Student: The target is a VRR-NUC domain-containing protein: MLEKTIEKKLHMGVKDLKCGALCLKFTSPGYNGVPDRIILLPGAKVIFAETKKPGEKERKRQEYVQSLFKGLGFEVYSTVDNPEYVNQIIERCKEVAEIELEKLCTS

The starting binder is an antibody Fv, numbered sequentially along each chain: VH: QVQLVQSGAEVKKPGASVKVSCKGSGYIFPLFAQHWVRQAPGQRLEWIGEIFPAENEIKYNQKFKGRVTLTVDISASTAYMELSSLRSEDTAVYYCARPFFFDILVIWGQGTLVTVSS VL: DVVMTQSPLSLPVTPGEPASISCRSSQSLLSDNGYNFLNWYLQKPGQSPQLLIYGASKSVSGVPDRFSGSGSGTDFTLKISRVEAEDVGVYYCMQPLQSPPTFGQGTKVEIK

The predicted pose of the binder on its target:
Amino acid sequence: MLEKTIEKKLHMGVKDLKCGALCLKFTSPGYNGVPDRIILLPGAKVIFAETKKPGEKERKRQEYVQSLFKGLGFEVYSTVDNPEYVNQIIERCKEVAEIELEKLCTS
Amino acid sequence: QVQLVQSGAEVKKPGASVKVSCKGSGYIFPLFAQHWVRQAPGQRLEWIGEIFPAENEIKYNQKFKGRVTLTVDISASTAYMELSSLRSEDTAVYYCARPFFFDILVIWGQGTLVTVSS
Amino acid sequence: DVVMTQSPLSLPVTPGEPASISCRSSQSLLSDNGYNFLNWYLQKPGQSPQLLIYGASKSVSGVPDRFSGSGSGTDFTLKISRVEAEDVGVYYCMQPLQSPPTFGQGTKVEIK
Repeated sequence: MLEKTIEKKLHMGVKDLKCGALCLKFTSPGYNGVPDRIILLPGAKVIFAETKKPGEKERKRQEYVQSLFKGLGFEVYSTVDNPEYVNQIIERCKEVAEIELEKLCTS
Repeated sequence: QVQLVQSGAEVKKPGASVKVSCKGSGYIFPLFAQHWVRQAPGQRLEWIGEIFPAENEIKYNQKFKGRVTLTVDISASTAYMELSSLRSEDTAVYYCARPFFFDILVIWGQGTLVTVSS
Repeated sequence: DVVMTQSPLSLPVTPGEPASISCRSSQSLLSDNGYNFLNWYLQKPGQSPQLLIYGASKSVSGVPDRFSGSGSGTDFTLKISRVEAEDVGVYYCMQPLQSPPTFGQGTKVEIK
């Protein structure tokens, strides 16, 4: 399974939630090793993901940068290399969306 | 707070057209689709179509056979539904609705009664 | 079109007693990841529909806990454990999965 298939599954899974969330490619010129995906969710929630080919692992620089993001309190999904892990991320995004649904229904 | 406010009741003759407006407030209008649903007296709710303002994507229920036109005015945060060649069976309350995740219709307008009679 | 069939269509109930409403779909509403695309709405007299349950069984905030949804695939149930006067109205099931989205006929709940 190619990394592009994992990336596409994640992108389409977030889009198919239809909650206004954006799953974008994330880069930081001049700062190597950032996660390659950023997910922007309603309620100002941000989730990062590092997609990989099945069996491929993070380089040491990527591990370090992901630990910094986690240390700042951001959710980071490392080594996203299979459909089941993508489904876990989509389920997390759905949980975030459900919180926003509750706000709409109680306002 | 998120609200959808629709235009007032209309009385029309068969063969005429009607255009119902739906103004959204309390949210970023282009980020969400606008759905249209109607309810004839004693009948079930019937989906008419949806328009996604940011991408100008439109889907119609084929039952209306090209009689319905959905449009938006983004600067006015307003969606419109026009139904042409009206028949007496088009007498109904017409609702706009805003979805949330999985196309759950969460926020509804107050409804617009359209009466078609000679 | 996915046909949504509700039963009963009229449901007079004594206050404090339970009520149960069935909804069946002509096609499965269960997604590959286990989500059921089945919503329940209440339309009180003179009002727009309001969302009660999504995903077959998930109640929105503000909906009393006497309302519960269950079922999967093609067969779904809405239960009211003890009906109160404010529960009167027409209950609709709705599927948003297949285009066009479709609603059941409605079940009119009345106090007798």

Where do they meet?

Tutor: At a mostly helical site. Heavy-chain CDR-H3 lies against target L17 to C19 and K94 to L104, while the light chain reaches target E98, L101, E102 and C105. All structures and binding changes here are computed predictions, not laboratory measurements.

Student: What happens with heavy-chain V106W plus light-chain S61T?

Tutor: Computed binding goes down sharply. Originally, heavy-chain V106 touches target L101, and light-chain S61 touches target E102. The variant cannot be placed reliably, so crowding by tryptophan is only a guess. The start remains our reference, the best design so far.

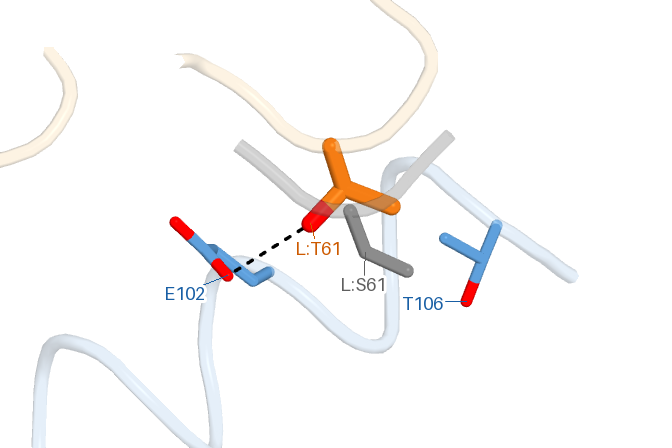
Light-chain S61T near target E102 and T106, with the old side chain gray, the new orange and target residues blue. The close-ups each come from a single predicted structure, whose polar contacts are dashed; the text goes by what most predictions agree on, which may be fewer bonds.

Student: And heavy-chain F100Q?

Tutor: Computed binding goes up, making this the reference. The phenylalanine lies against target C19, P42, A97, E100, L101 and L104. Glutamine keeps C19 and L101 and hydrogen-bonds to E100, so a polar tip seems to suit this partly charged spot. Elsewhere, heavy-chain E50 gains a salt bridge to target K18, and heavy-chain I104 and I107 meet target L101 and L104.

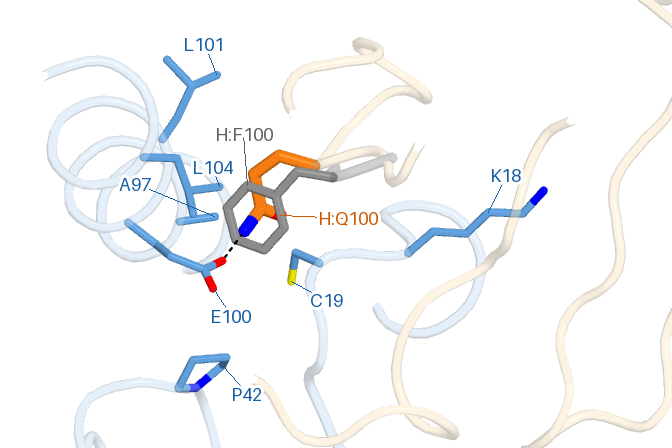
Heavy-chain F100Q among target C19, E100, L101 and L104.

Student: What about heavy-chain L31N with light-chain S61H?

Tutor: That pair sends computed binding down. In CDR-H1, leucine rests on target G20 and L22, whereas asparagine only grazes G20. The histidine reaches target T106 but keeps only the backbone hydrogen bond of serine's links to target E102. Either loss could matter.

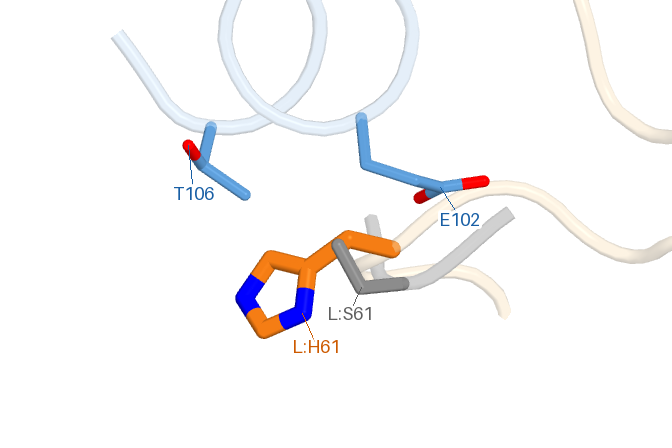
Light-chain S61H beside target E102 and T106.

Student: Heavy-chain L31Y with light-chain K58D?

Tutor: Computed binding falls steeply, and no dependable pose emerges. Tyrosine may fit poorly where leucine meets target G20 and L22. Alternatively, aspartate may repel target E98, which the lysine brushes.

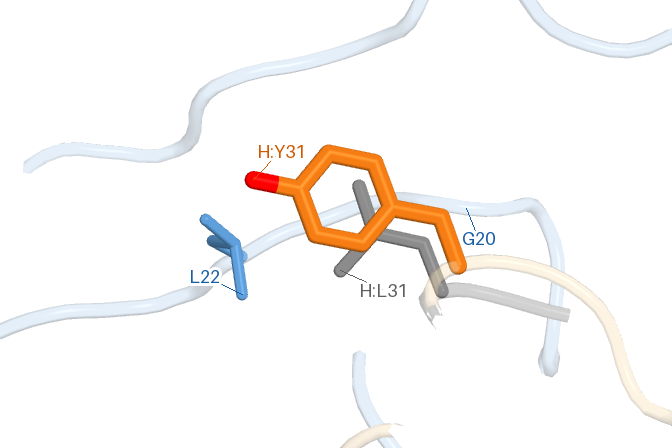
Heavy-chain L31Y, overlaid on the reference pose, near target G20 and L22.

Student: How do heavy-chain R98L and light-chain N33L fare?

Tutor: Computed binding drops a long way. Heavy-chain R98 forms a salt bridge with target E100, and leucine there holds nothing steadily. The light-chain leucine gains a contact with target N87. The lost charge pair is a plausible cause, though the changes aren't separated.

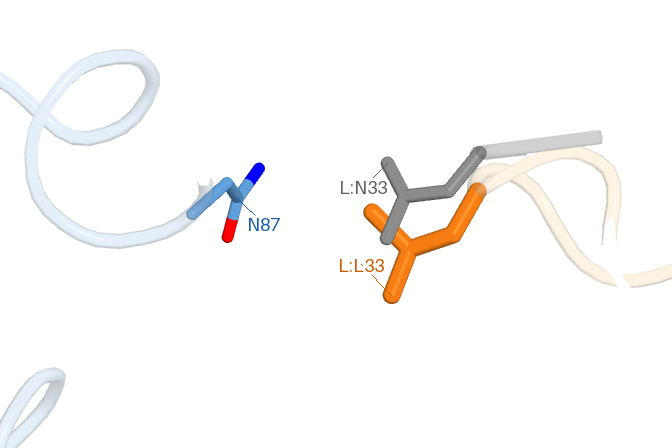
Light-chain N33L beside target N87.

Student: Heavy-chain F32M together with E50I?

Tutor: They bring computed binding far down. Methionine keeps the ring's contact with target C19 but loses G20, and isoleucine cannot replace glutamate's salt bridge to target K18. Both may contribute.

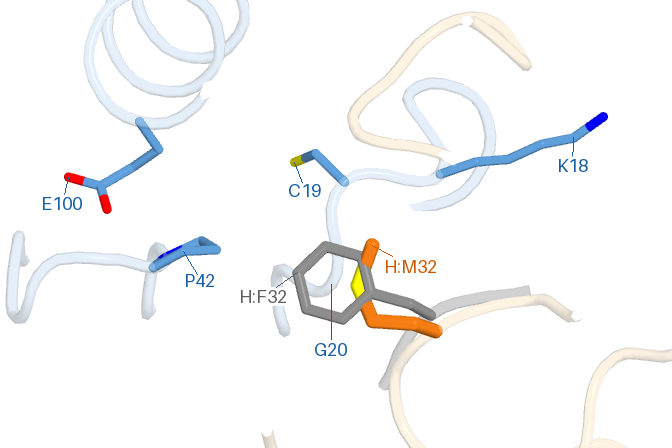
Heavy-chain F32M near target K18, C19 and G20.

Student: And heavy-chain F32W alone?

Tutor: Computed binding holds about level, so the reference keeps phenylalanine. Both rings cover target C19 and G20, suggesting that a larger aromatic fits but adds little.

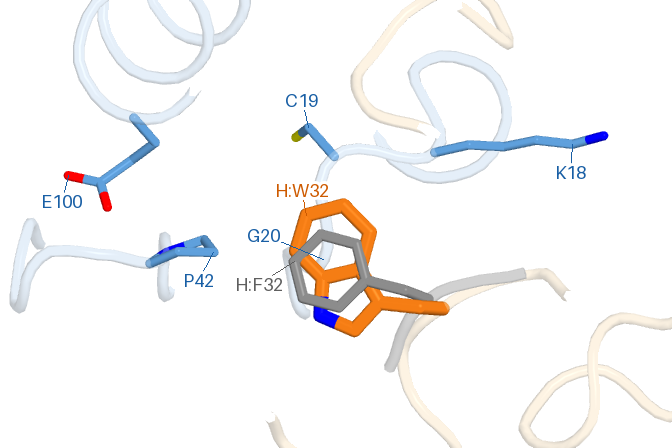
Heavy-chain F32W near target C19, G20 and P42.

Student: What of heavy-chain F32Y with Q100F?

Tutor: Computed binding goes down. Tyrosine keeps the ring's contacts and adds a hydrogen bond to the target C19 backbone. The restored phenylalanine touches more of the helix but gives up the hydrogen bond to target E100, which fits the earlier preference for glutamine.

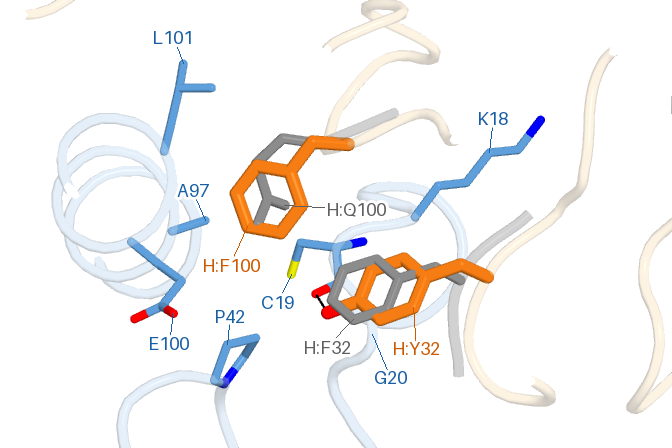
Heavy-chain Q100F and F32Y around target C19, G20, E100 and L101.

Student: Heavy-chain Q100N with light-chain N33H?

Tutor: There is a large fall in computed binding, with no trustworthy pose. The shorter asparagine might miss glutamine's partner, target E100. Light-chain N33 has no lasting contact in the reference, but histidine there could still interfere.

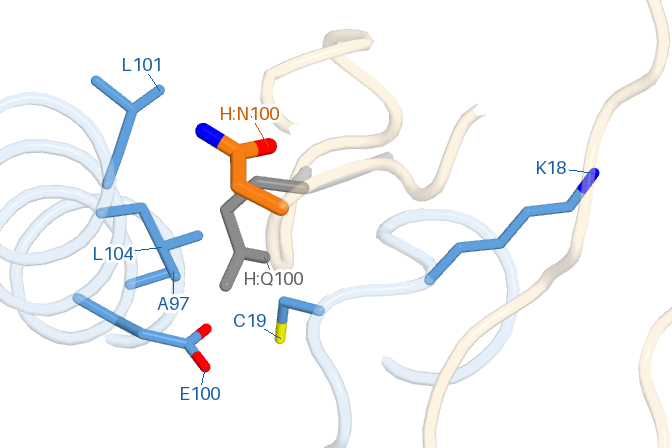
Heavy-chain Q100N, overlaid on the reference pose, near target C19, E100 and L101.

Student: How about heavy-chain E50D and D103N?

Tutor: Computed binding declines. Both original acids form salt bridges with target K18, and neither replacement does. One is shorter and the other uncharged, which probably leaves that lysine without a partner.

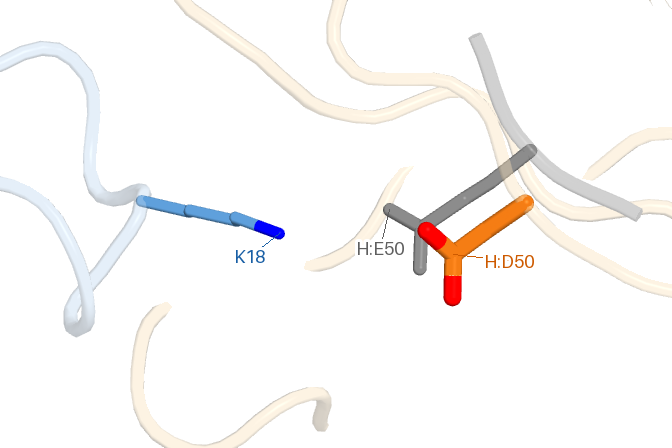
Heavy-chain E50D beside target K18.

Student: Heavy-chain L31Q plus F101L?

Tutor: Computed binding rises, and both changes join F100Q in the new reference. Like the phenylalanine, the new leucine touches target K94, A97 and E98, but it trades target L101 for L17 and C19. Its branched shape may fit better between the two target segments. Heavy-chain Q31 lets go of target G20 and L22, and heavy-chain E50 loses its salt bridge. Neither change can be credited alone.

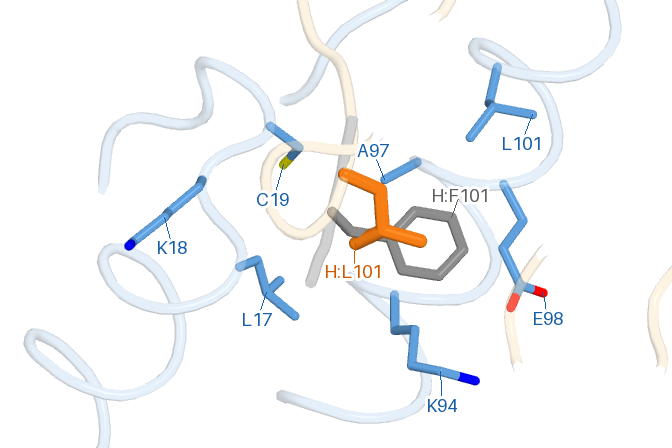
Heavy-chain F101L among target L17, C19, K94, A97 and E98.

Student: What does heavy-chain E55Q do?

Tutor: It leaves computed binding about the same and isn't kept. Neither side chain at this CDR-H2 position engages the target consistently.

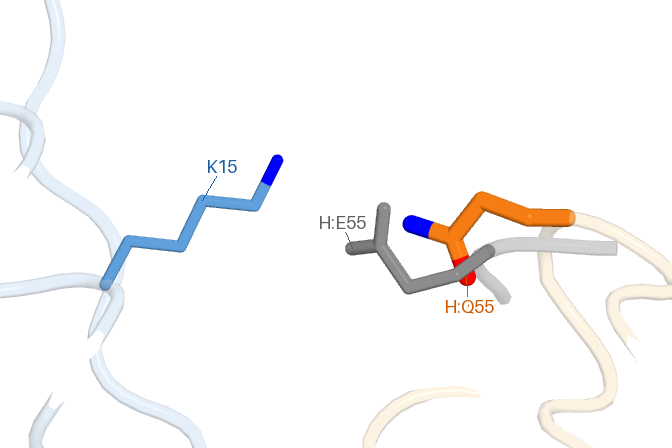
Heavy-chain E55Q with target K15.

Student: Heavy-chain F102L with light-chain P96A?

Tutor: Computed binding goes down. Leucine preserves phenylalanine's backbone hydrogen bond and packing with target L17 but loses target K94, suggesting the ring's reach matters. Light-chain position 96 has no stable contact either way, though removing proline could alter CDR-L3.

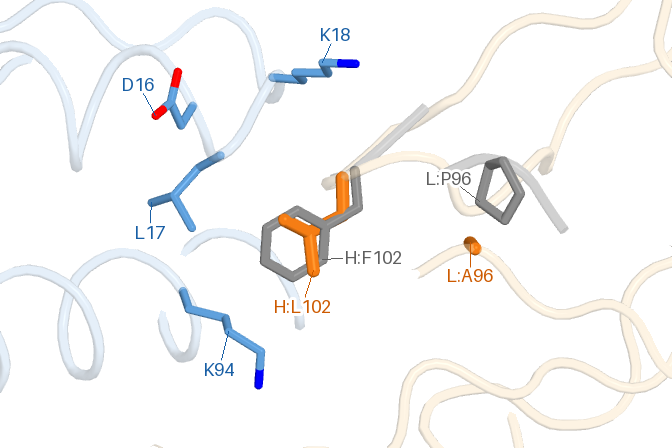
Heavy-chain F102L and light-chain P96A with target L17 and K94.

Student: Heavy-chain F52Y with E55Q?

Tutor: Computed binding is essentially unchanged, so the reference stands. Neither position settles against the target, before or after.

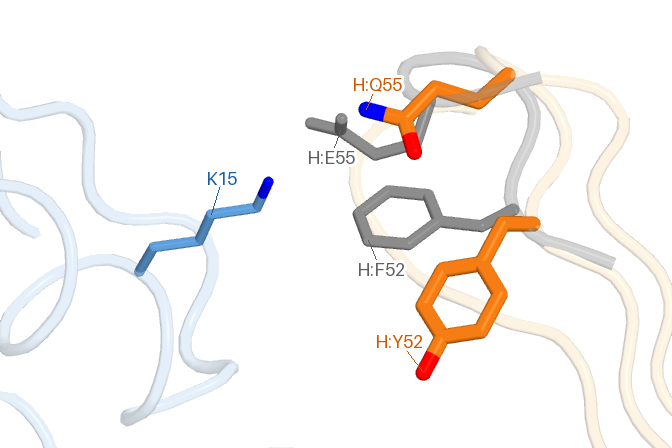
Heavy-chain E55Q and F52Y with target K15.

Student: And heavy-chain A54L with E55Q?

Tutor: Again computed binding stays put, as does the reference. The larger leucine finds no steady partner, just like the alanine, and neither does the glutamine.

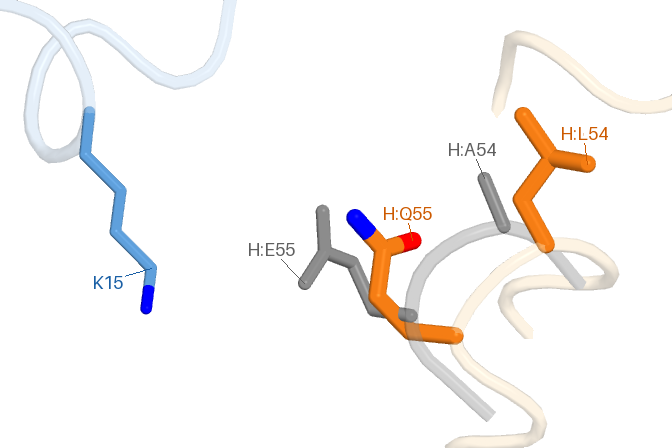
Heavy-chain E55Q and A54L with target K15.

Student: What about heavy-chain F102D?

Tutor: Computed binding plunges. Aspartate keeps the backbone hydrogen bond to target L17 and forms a salt bridge with target K94, but loses the ring's packing on both. A charge pair apparently cannot replace that nonpolar cover.

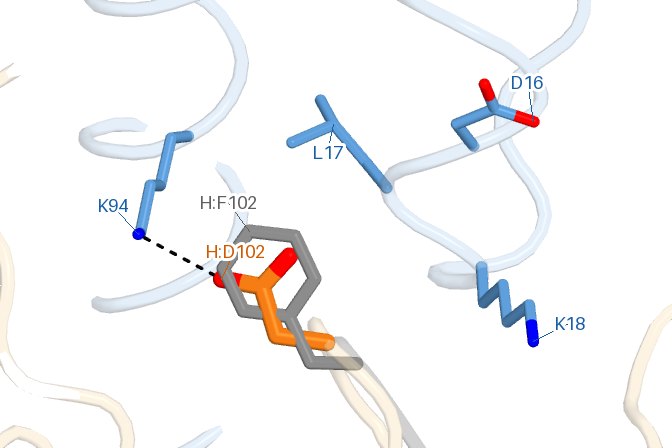
Heavy-chain F102D beside target L17 and K94.

Student: Which design is best overall?

Tutor: The one carrying heavy-chain L31Q, F100Q and F101L. Its computed binding is far above the start's, with moderate confidence in the predicted interface: VH: QVQLVQSGAEVKKPGASVKVSCKGSGYIFPQFAQHWVRQAPGQRLEWIGEIFPAENEIKYNQKFKGRVTLTVDISASTAYMELSSLRSEDTAVYYCARPQLFDILVIWGQGTLVTVSS VL: DVVMTQSPLSLPVTPGEPASISCRSSQSLLSDNGYNFLNWYLQKPGQSPQLLIYGASKSVSGVPDRFSGSGSGTDFTLKISRVEAEDVGVYYCMQPLQSPPTFGQGTKVEIK

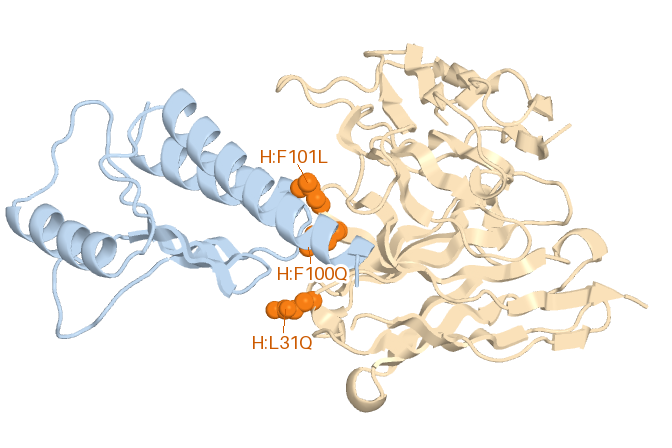
The final complex, with the target pale blue, the binder pale orange and side chains that differ from the start as orange spheres.

Student: So what does this target want from a binder?

Tutor: The predictions favor an interface built on heavy-chain CDR-H3. At position 100 they prefer glutamine, whose hydrogen bond goes to the target C19 backbone in the final model. They favor leucine at heavy-chain 101, seen only alongside L31Q, and phenylalanine at 102 against target L17 and K94. Heavy-chain I104, V106 and I107 supply nonpolar cover for target L101 and L104, while light-chain Y54, K58 and S61 meet acidic target E98 and E102.

Paired changes suggest, less firmly, keeping heavy-chain R98 and D103 charged and position 32 aromatic. The predictions argue against shrinking or charging heavy-chain F102, and possibly against bulk at heavy-chain 106 or an acid at light-chain 58. The changes at heavy-chain 52, 54 and 55 make little predicted difference.